Engineer: The target is a putative conserved secreted protein from an unclassified Synechococcus, possibly one domain of it: MNIKIILTSILSVAASTWLANPVHSFTSEINAIESVIENRVGTKVLWSNGHDLCKGDIYGFYNPEKDVVVMCQENHSFDYNELIGTLKHEGWHAVQHKCNNNKAALSDELIRKHMDSRTRNVLHNYPHKQHRSEAEARVVENIPTKNWISGVEFYCS

The starting minibinder is: MELDVSSSRVRKEGKQLVIKITDEDLDLDEEKKKPVLAVEYEEDGVEKEALMIIGFDEDGDAYARLYPPKD

Predicted complex (target, then binder):
Amino acid sequence: MNIKIILTSILSVAASTWLANPVHSFTSEINAIESVIENRVGTKVLWSNGHDLCKGDIYGFYNPEKDVVVMCQENHSFDYNELIGTLKHEGWHAVQHKCNNNKAALSDELIRKHMDSRTRNVLHNYPHKQHRSEAEARVVENIPTKNWISGVEFYCS
Amino acid sequence: MELDVSSSRVRKEGKQLVIKITDEDLDLDEEKKKPVLAVEYEEDGVEKEALMIIGFDEDGDAYARLYPPKD
Repeated sequence: MNIKIILTSILSVAASTWLANPVHSFTSEINAIESVIENRVGTKVLWSNGHDLCKGDIYGFYNPEKDVVVMCQENHSFDYNELIGTLKHEGWHAVQHKCNNNKAALSDELIRKHMDSRTRNVLHNYPHKQHRSEAEARVVENIPTKNWISGVEFYCS
Repeated sequence: MELDVSSSRVRKEGKQLVIKITDEDLDLDEEKKKPVLAVEYEEDGVEKEALMIIGFDEDGDAYARLYPPKD
């Protein structure tokens, strides 16, 4: 197997066809989300290859003690939306912890309105006191990234 | 910039390529120091694209994971 990697360092100045390319578009989106977490929330994002907690097939987690979002690289599929969704989910737990007194930021009405049956079924695996915060994180992981970033900027102002 | 990586540094994990990264490989300019990069790579004469993310193990060793687009 012969591998040669060519870094395409000028994505922002590339032709519009580069911006339409799925790889370049998702790369820019993930970088934007990570930047907001680090610069607006003040939480570090760690891309991990072998963290002990990642051995349980989880996609990532937020560690409030160390104030770090850990992305479990080894457990992610090739679905870029799963990477983005996990980053939004765990990054929002950092928002809840650091910017909203460890509580869900959205109203009960908004969370309930956008919560689906899959989320309701998964919540029974969590302690009851965590249901609202976890439901919120699952609601926001599916919103457009621009709206997600605006939410972070609003709550962590 | 171009990285020519010997097969001894490359491991396949499903559809992902995991590449052990050296200090020389990490000597990138300011724009290339972003943690998530779009890359083109050639595997056995076939050109491909992937999202590349540099991560670290518990010993602090750096690894690049290449995530090709879903087909």

Where do they meet?

Analyst: The target's N-terminal strand, Ile3 to Leu7, pairs with binder strands 1 and 4, and its segment around Trp47 pairs with strand 5. The binder also covers target helices bearing Thr27, Tyr80 and Leu83. Structures and binding changes alike are computed rather than measured, reflecting a model's assessment of each interface.

Engineer: Binder Glu40 pairs its backbone with target Ile6, and binder Leu66 rests on target Ile5. Is this binder improved by E40H with L66Y?

Analyst: It appears not; predicted binding worsens sharply. No reliable pose emerges. Tyrosine may be too bulky beside the paired strands, but either mutation could be responsible.

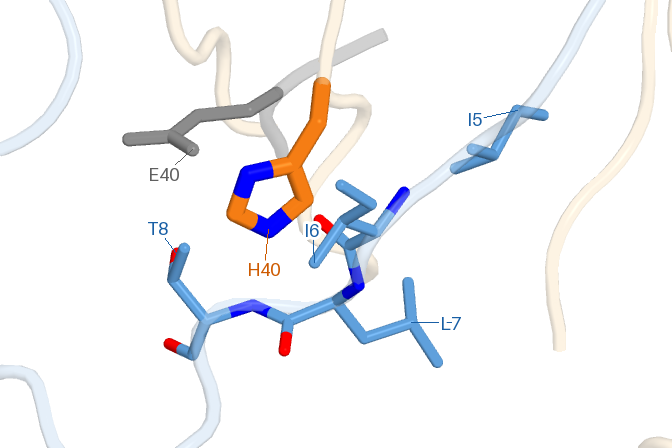
E40H overlaid on the earlier pose near target Ile5, Ile6 and Leu7, with the old side chain gray, the new one orange and target residues blue. Only one of the repeated predictions is pictured each time, with dashes for its possible hydrogen bonds; a bond that most other predictions lack is treated as absent in the text.

Engineer: Binder Lys15 has no stable contact, and Ala50 only grazes target Val23 and Tyr80. K15Y with A50K would impair recognition. True?

Analyst: True, predicted recognition is severely impaired. The binder cannot be placed confidently. Perhaps a long, charged lysine fits poorly beside those hydrophobic target residues.

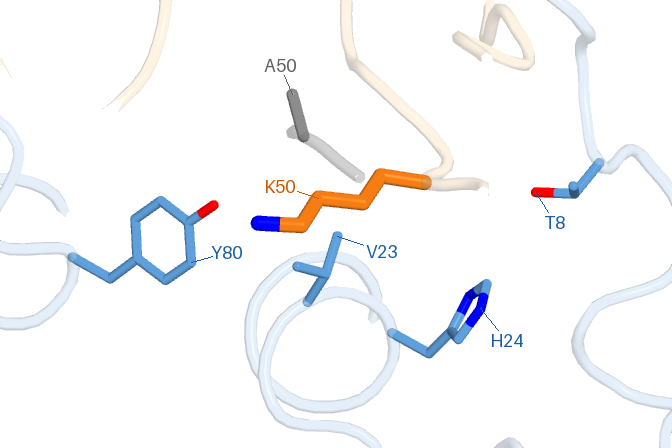
A50K overlaid on the earlier pose, near target Val23, His24 and Tyr80.

Engineer: Binder Pro35 brushes target Asn31 and Glu34, while Phe56 makes backbone hydrogen bonds with target Trp47 and Asn49. Do P35S and F56E do anything to binding?

Analyst: Yes, they strengthen it in the prediction, and this becomes the working design. Binder Ser35 grazes target Trp47, and Glu56 keeps the pairing while packing against target Leu46. Binder Tyr67 gains a hydrogen bond to target Gln73 as binder Ile53 loses one. Glutamate may suit a partly exposed strand edge, or removing proline may relax the loop.

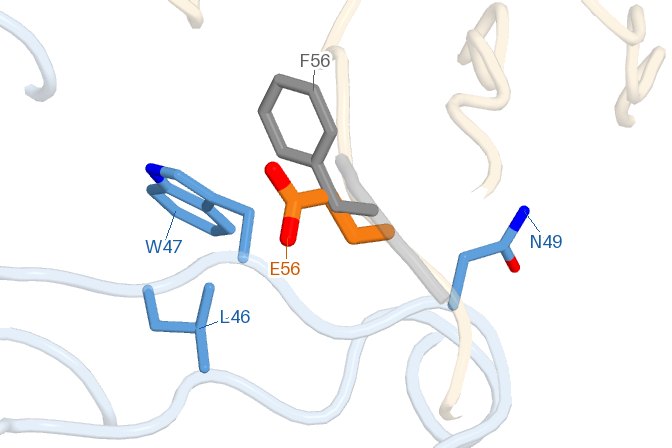
F56E beside target Leu46, Trp47 and Asn49.

Engineer: Binder Gln16 hydrogen-bonds to the target's His76 backbone and touches its Phe78. Binder Arg65 bonds to target Asn49 and lies against Gln73. Is Q16N with R65P an improvement?

Analyst: It appears not; modelled binding is far worse, with no dependable pose. Proline lacks a backbone amide hydrogen and probably disrupts strand 6, while asparagine shortens the reach of position 16.

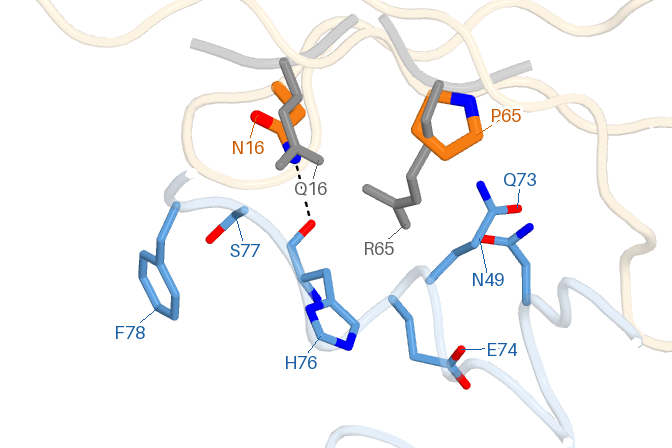
R65P and Q16N with target Asn49, Gln73, His76 and Phe78.

Engineer: Binder Lys34 skims target Asn31, and Tyr63 sits against target Asn49. K34F with Y63H would impair recognition. True?

Analyst: True, the predicted loss is large, and the binder's placement becomes uncertain. Histidine may fill the tyrosine's space poorly, though such modest contacts hardly explain the whole drop.

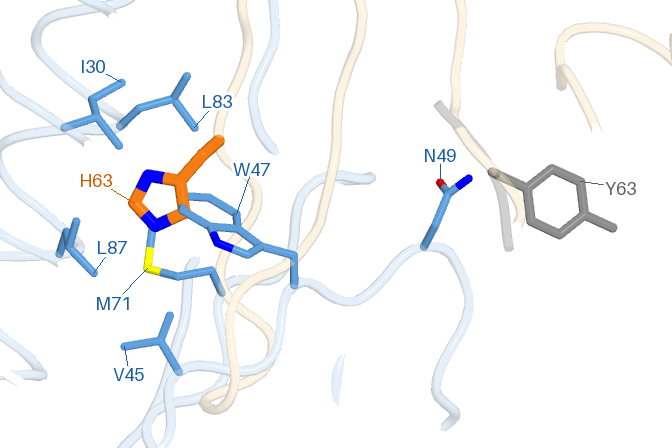
Y63H overlaid on the earlier pose, near target Trp47, Asn49 and Leu83.

Engineer: Binder Ala38 nestles against target His24 and Thr27. Binder Glu56 touches target Leu46 and pairs with Trp47 and Asn49. Do A38F and E56D affect binding at all?

Analyst: Yes, they are predicted to weaken it greatly. No convincing complex forms. A phenyl ring may crowd the target helix, and aspartate offers less chain for packing.

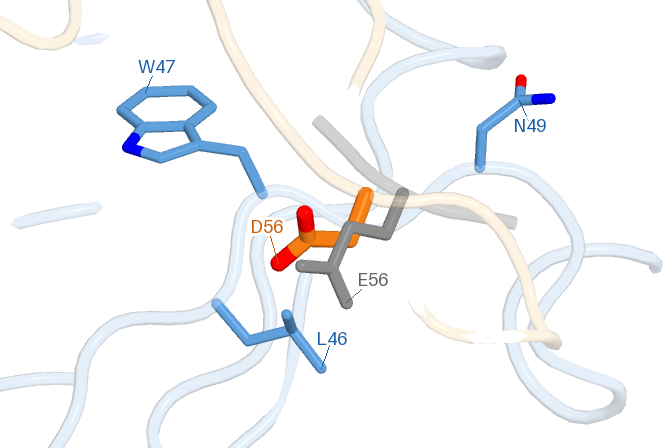
E56D beside target Leu46, Trp47 and Asn49.

Engineer: Binder Leu3 and Glu42 pair through their backbones with target Ile5 and Lys4, respectively. Is the binder improved by L3I with E42R?

Analyst: It appears so; predicted binding improves, and both join the working design. Both pairings persist. Binder Arg42 puts a positive charge near target Lys4, normally unfavorable, but binder Asp4 gains a salt bridge to that lysine. The new bridge and isoleucine's preference for strands may outweigh the repulsion.

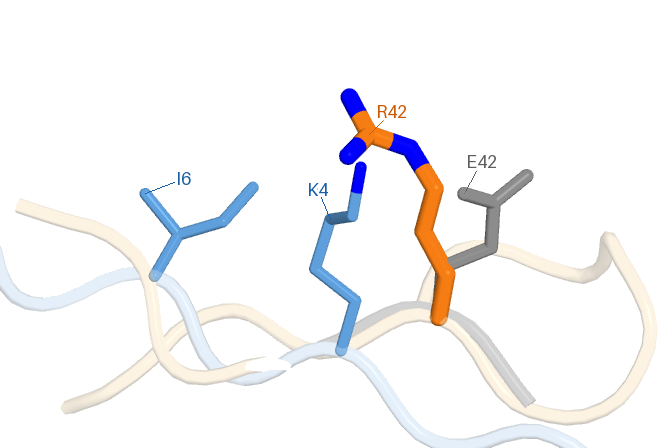
E42R beside target Lys4 and Ile6.

Engineer: Binder Lys34 now has no consistent contact, and Val39 packs against target Ile5 and Leu7. K34Q with V39T would impair recognition. True?

Analyst: True, computed recognition falls steeply. Binder Gln34 gains hydrogen bonds to the target backbone at Val45 and Trp47, and Thr39 gains one at target Ile6. However, the valine's packing disappears, as does binder Asp4's salt bridge. Added hydrogen bonds apparently cannot repay those losses.

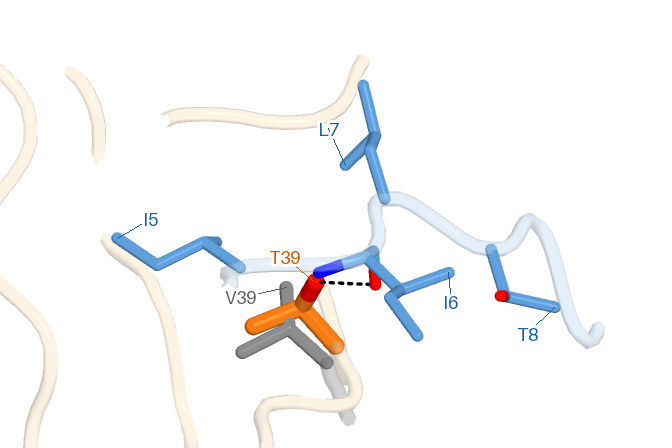
V39T along target Ile5, Ile6, Leu7 and Thr8.

Engineer: Binder Glu2 forms a salt bridge with target Lys4, and Ile53 contacts target Trp47, Gln73 and Leu83. Do E2D and I53L do anything to binding?

Analyst: Yes, they weaken it drastically in the model, leaving no trustworthy pose. Both preserve chemistry but change shape, so the salt bridge may need glutamate's length, or the hydrophobic patch isoleucine's branching.

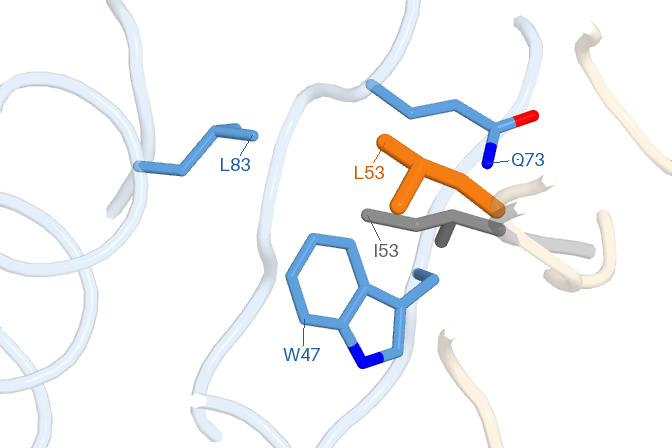
I53L among target Trp47, Gln73 and Leu83.

Engineer: Binder Glu2 has that same salt bridge, and Glu49 hydrogen-bonds to target Asn21. Does E2Q with E49F improve the binder?

Analyst: It appears not; predicted binding worsens. Binder Gln2 merely rests on target Lys4, and Phe49 lies against target Thr17, Trp18 and Asn21. That packing seems a poor exchange for the salt bridge and hydrogen bond.

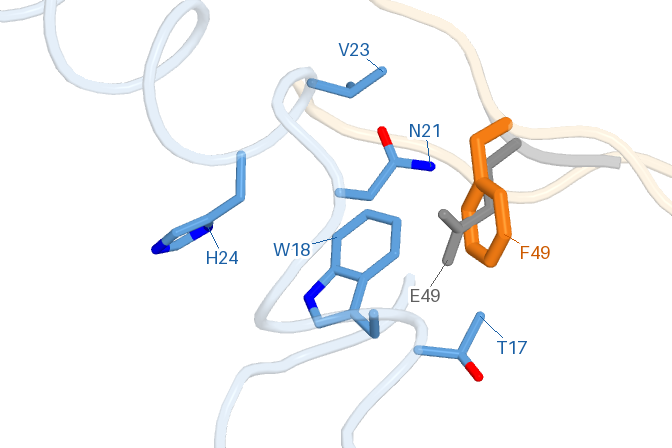
E49F near target Thr17, Trp18 and Asn21.

Engineer: Binder Glu31 has no lasting contact. Binder Leu51 touches target Thr27 and Tyr80, and its backbone bonds to that tyrosine. E31Y with L51I would impair recognition. True?

Analyst: Not true; recognition is predicted to improve, and the working design takes both. Binder Tyr31 still has no steady partner, while Ile51 packs against target Phe26 and Tyr80 without the backbone bond. Binder Pro69 also reaches target Tyr80, and Gln16 bonds to target Ser77. A better fit against the aromatic rings is plausible, though neither mutation is isolated.

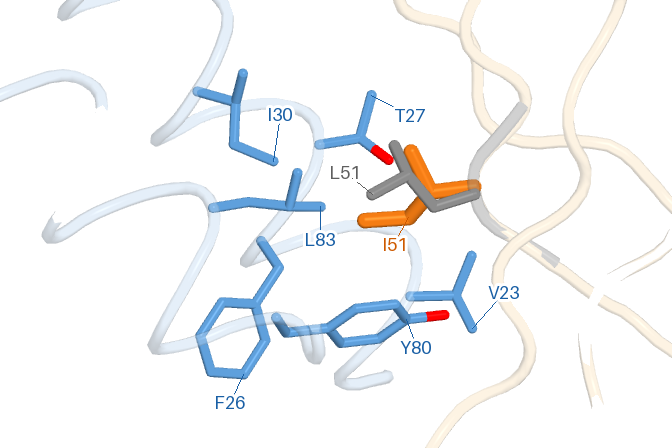
L51I near target Phe26, Thr27 and Tyr80.

Engineer: Binder Arg42 pairs with target Lys4 despite their like charges, and Asp57 touches target Gly50. Do R42K and D57Q change binding at all?

Analyst: Yes, they weaken predicted binding. Binder Lys42 keeps the pairing, and Gln57 shifts to target Asn49. Binder Gln16 loses its bonds to target Ser77 and Phe78, and Ile53 leaves target Leu83, suggesting a less snug seating overall.

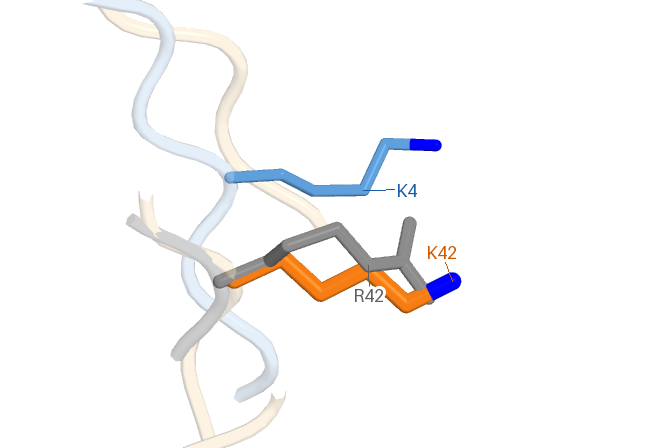
R42K beside target Lys4.

Engineer: Binder Glu40 pairs with target Ile6, and Ile53 now rests on target Trp47 and Leu83. Is the binder improved by E40M with I53L?

Analyst: It appears not; computed binding is much worse, and no pose is reliable. Both variants containing I53L fare this way, which casts suspicion on leucine's shape, but so do both that replace binder Glu40.

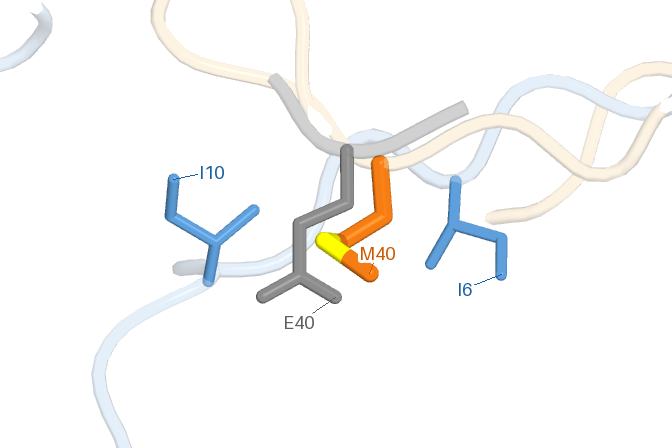
E40M near target Ile6 and Ile10.

Engineer: Binder Glu49 bonds to target Asn21. Binder Glu58 pairs with the target's Gly50 backbone and touches its His51 and similarly charged Asp52. E49M with E58D would impair recognition. True?

Analyst: True, modelled recognition declines. Binder Met49 spreads over target Trp18, Asn21, Val23 and His24 without the hydrogen bond. Binder Asp58 trades the pairing for a bond to target Asp52's backbone, and the repulsion remains. The original hydrogen bonds may matter more than extra packing.

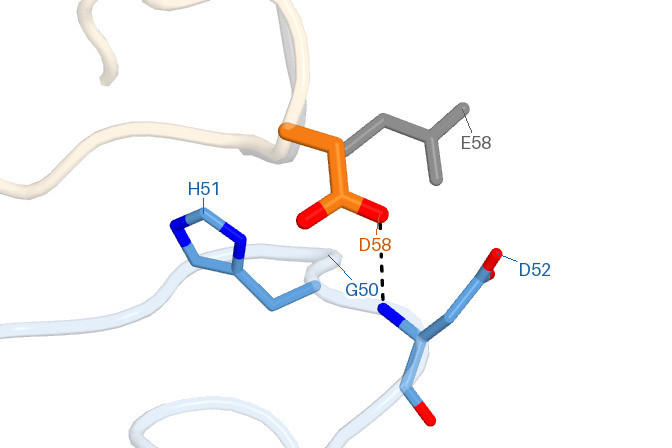
E58D beside target Gly50, His51 and Asp52.

Engineer: Binder Val36 packs against target Ile30 and Trp47, with a backbone bond to target Asn31, and Glu49 still bonds to target Asn21. Do V36I and E49K do anything to binding?

Analyst: Yes, they are expected to weaken it greatly. Binder Ile36 adds packing with target Asn31 and Glu34, but Lys49 scarcely reaches target Asn21 and Val23. The lost hydrogen bond may be costly, or the larger isoleucine may shift the binder.

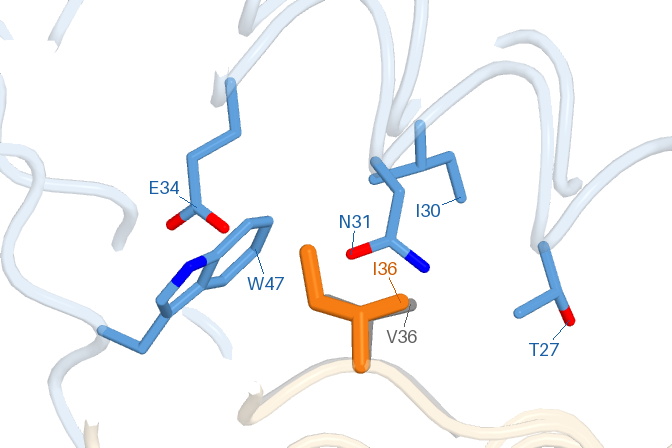
V36I among target Ile30, Asn31, Glu34 and Trp47.

Engineer: Binder Ala50 grazes target Val23 and Tyr80. Binder Glu56 now touches target Leu46 and His51 alongside its backbone pairing. Is A50S with E56F an improvement?

Analyst: It appears not; predicted binding drops sharply. Binder Ser50 only brushes target Val23, and Phe56 keeps the pairing but loses the packing. That fits a preference for glutamate at 56, although a polar serine may also be unwelcome at 50.

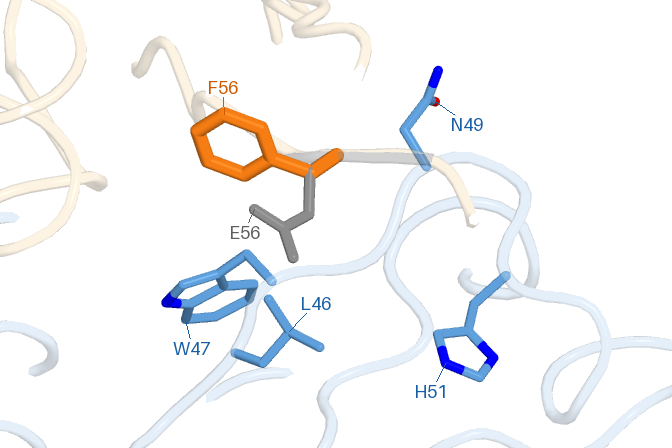
E56F with target Leu46, Trp47, Asn49 and His51.

Engineer: Binder Glu58 lies along target Gly50 to Asp52. Binder Tyr67 packs against target Phe78, Tyr80 and Leu83 and hydrogen-bonds to target Gln73 and Tyr80. E58V with Y67M would impair recognition. True?

Analyst: True, and heavily so in the prediction. Binder Val58 retains only target His51. Binder Met67 keeps its backbone bond to target Tyr80 but loses the packing there and the bond to target Gln73. Methionine probably cannot replace both a ring and a hydroxyl, though the lost pairing at 58 may contribute.

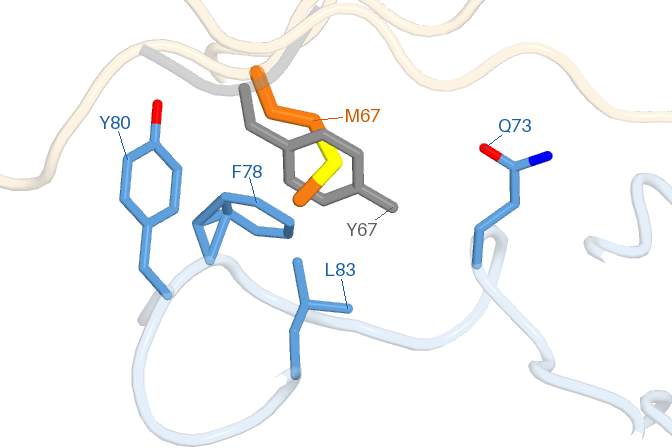
Y67M among target Gln73, Phe78, Tyr80 and Leu83.

Engineer: Binder Glu56 pairs with the target strand and touches its Leu46 and His51, while Pro69 sits against target Val23 and Tyr80. Do E56Q and P69L affect binding at all?

Analyst: Yes, they weaken modelled binding severely, and the pose becomes uncertain. The charge at 56 or proline's rigidity may be needed, but there are no dependable contacts to decide between them.

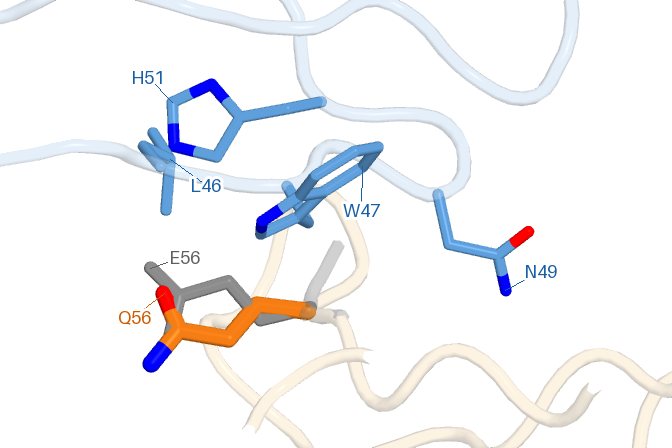
E56Q with target Leu46, Trp47, Asn49 and His51.

Engineer: Which design comes out best overall?

Analyst: The one carrying L3I, E31Y, P35S, E42R, L51I and F56E, which has a confident modelled interface and is predicted to bind far better than the start: MEIDVSSSRVRKEGKQLVIKITDEDLDLDEYKKKSVLAVEYREDGVEKEAIMIIGEDEDGDAYARLYPPKD

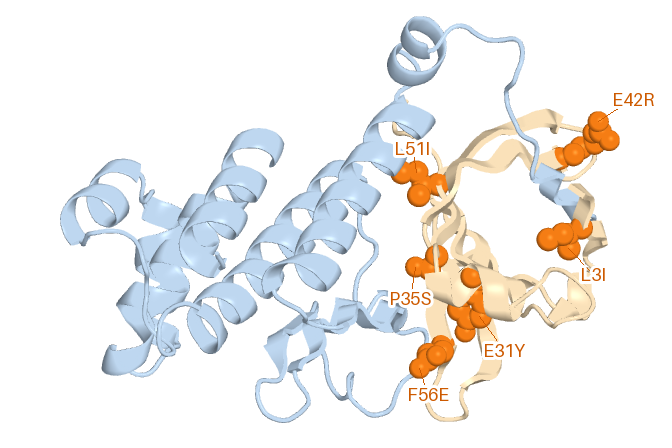
The final complex, with the target pale blue, the binder pale orange and side chains that differ from the start as orange spheres.

Engineer: So what does this target want from a binder?

Analyst: The predictions favor backbone pairing in two places: binder strands 1 and 4 along the target's N-terminal strand, and binder positions 56 and 58 along target Trp47 to Gly50. They also favor branched hydrophobic side chains, with binder Val39 on target Ile5 and Leu7, Val36 and Ile53 on target Trp47, and Ile51 on target Phe26 and Tyr80. Binder Tyr67 and Pro69 add rings against that same tyrosine.

Among polar binder residues, they favor glutamate at 2 for target Lys4, at 49 for target Asn21, and at 56 and 58 beside target His51, plus Gln16 and Arg65 for hydrogen bonding. They disfavor bulk at 38 or 50, a polar residue at 39, leucine at 53, proline within strand 6, and trading established polar contacts for extra packing. Because the mutations come in pairs, each single-position preference remains an inference.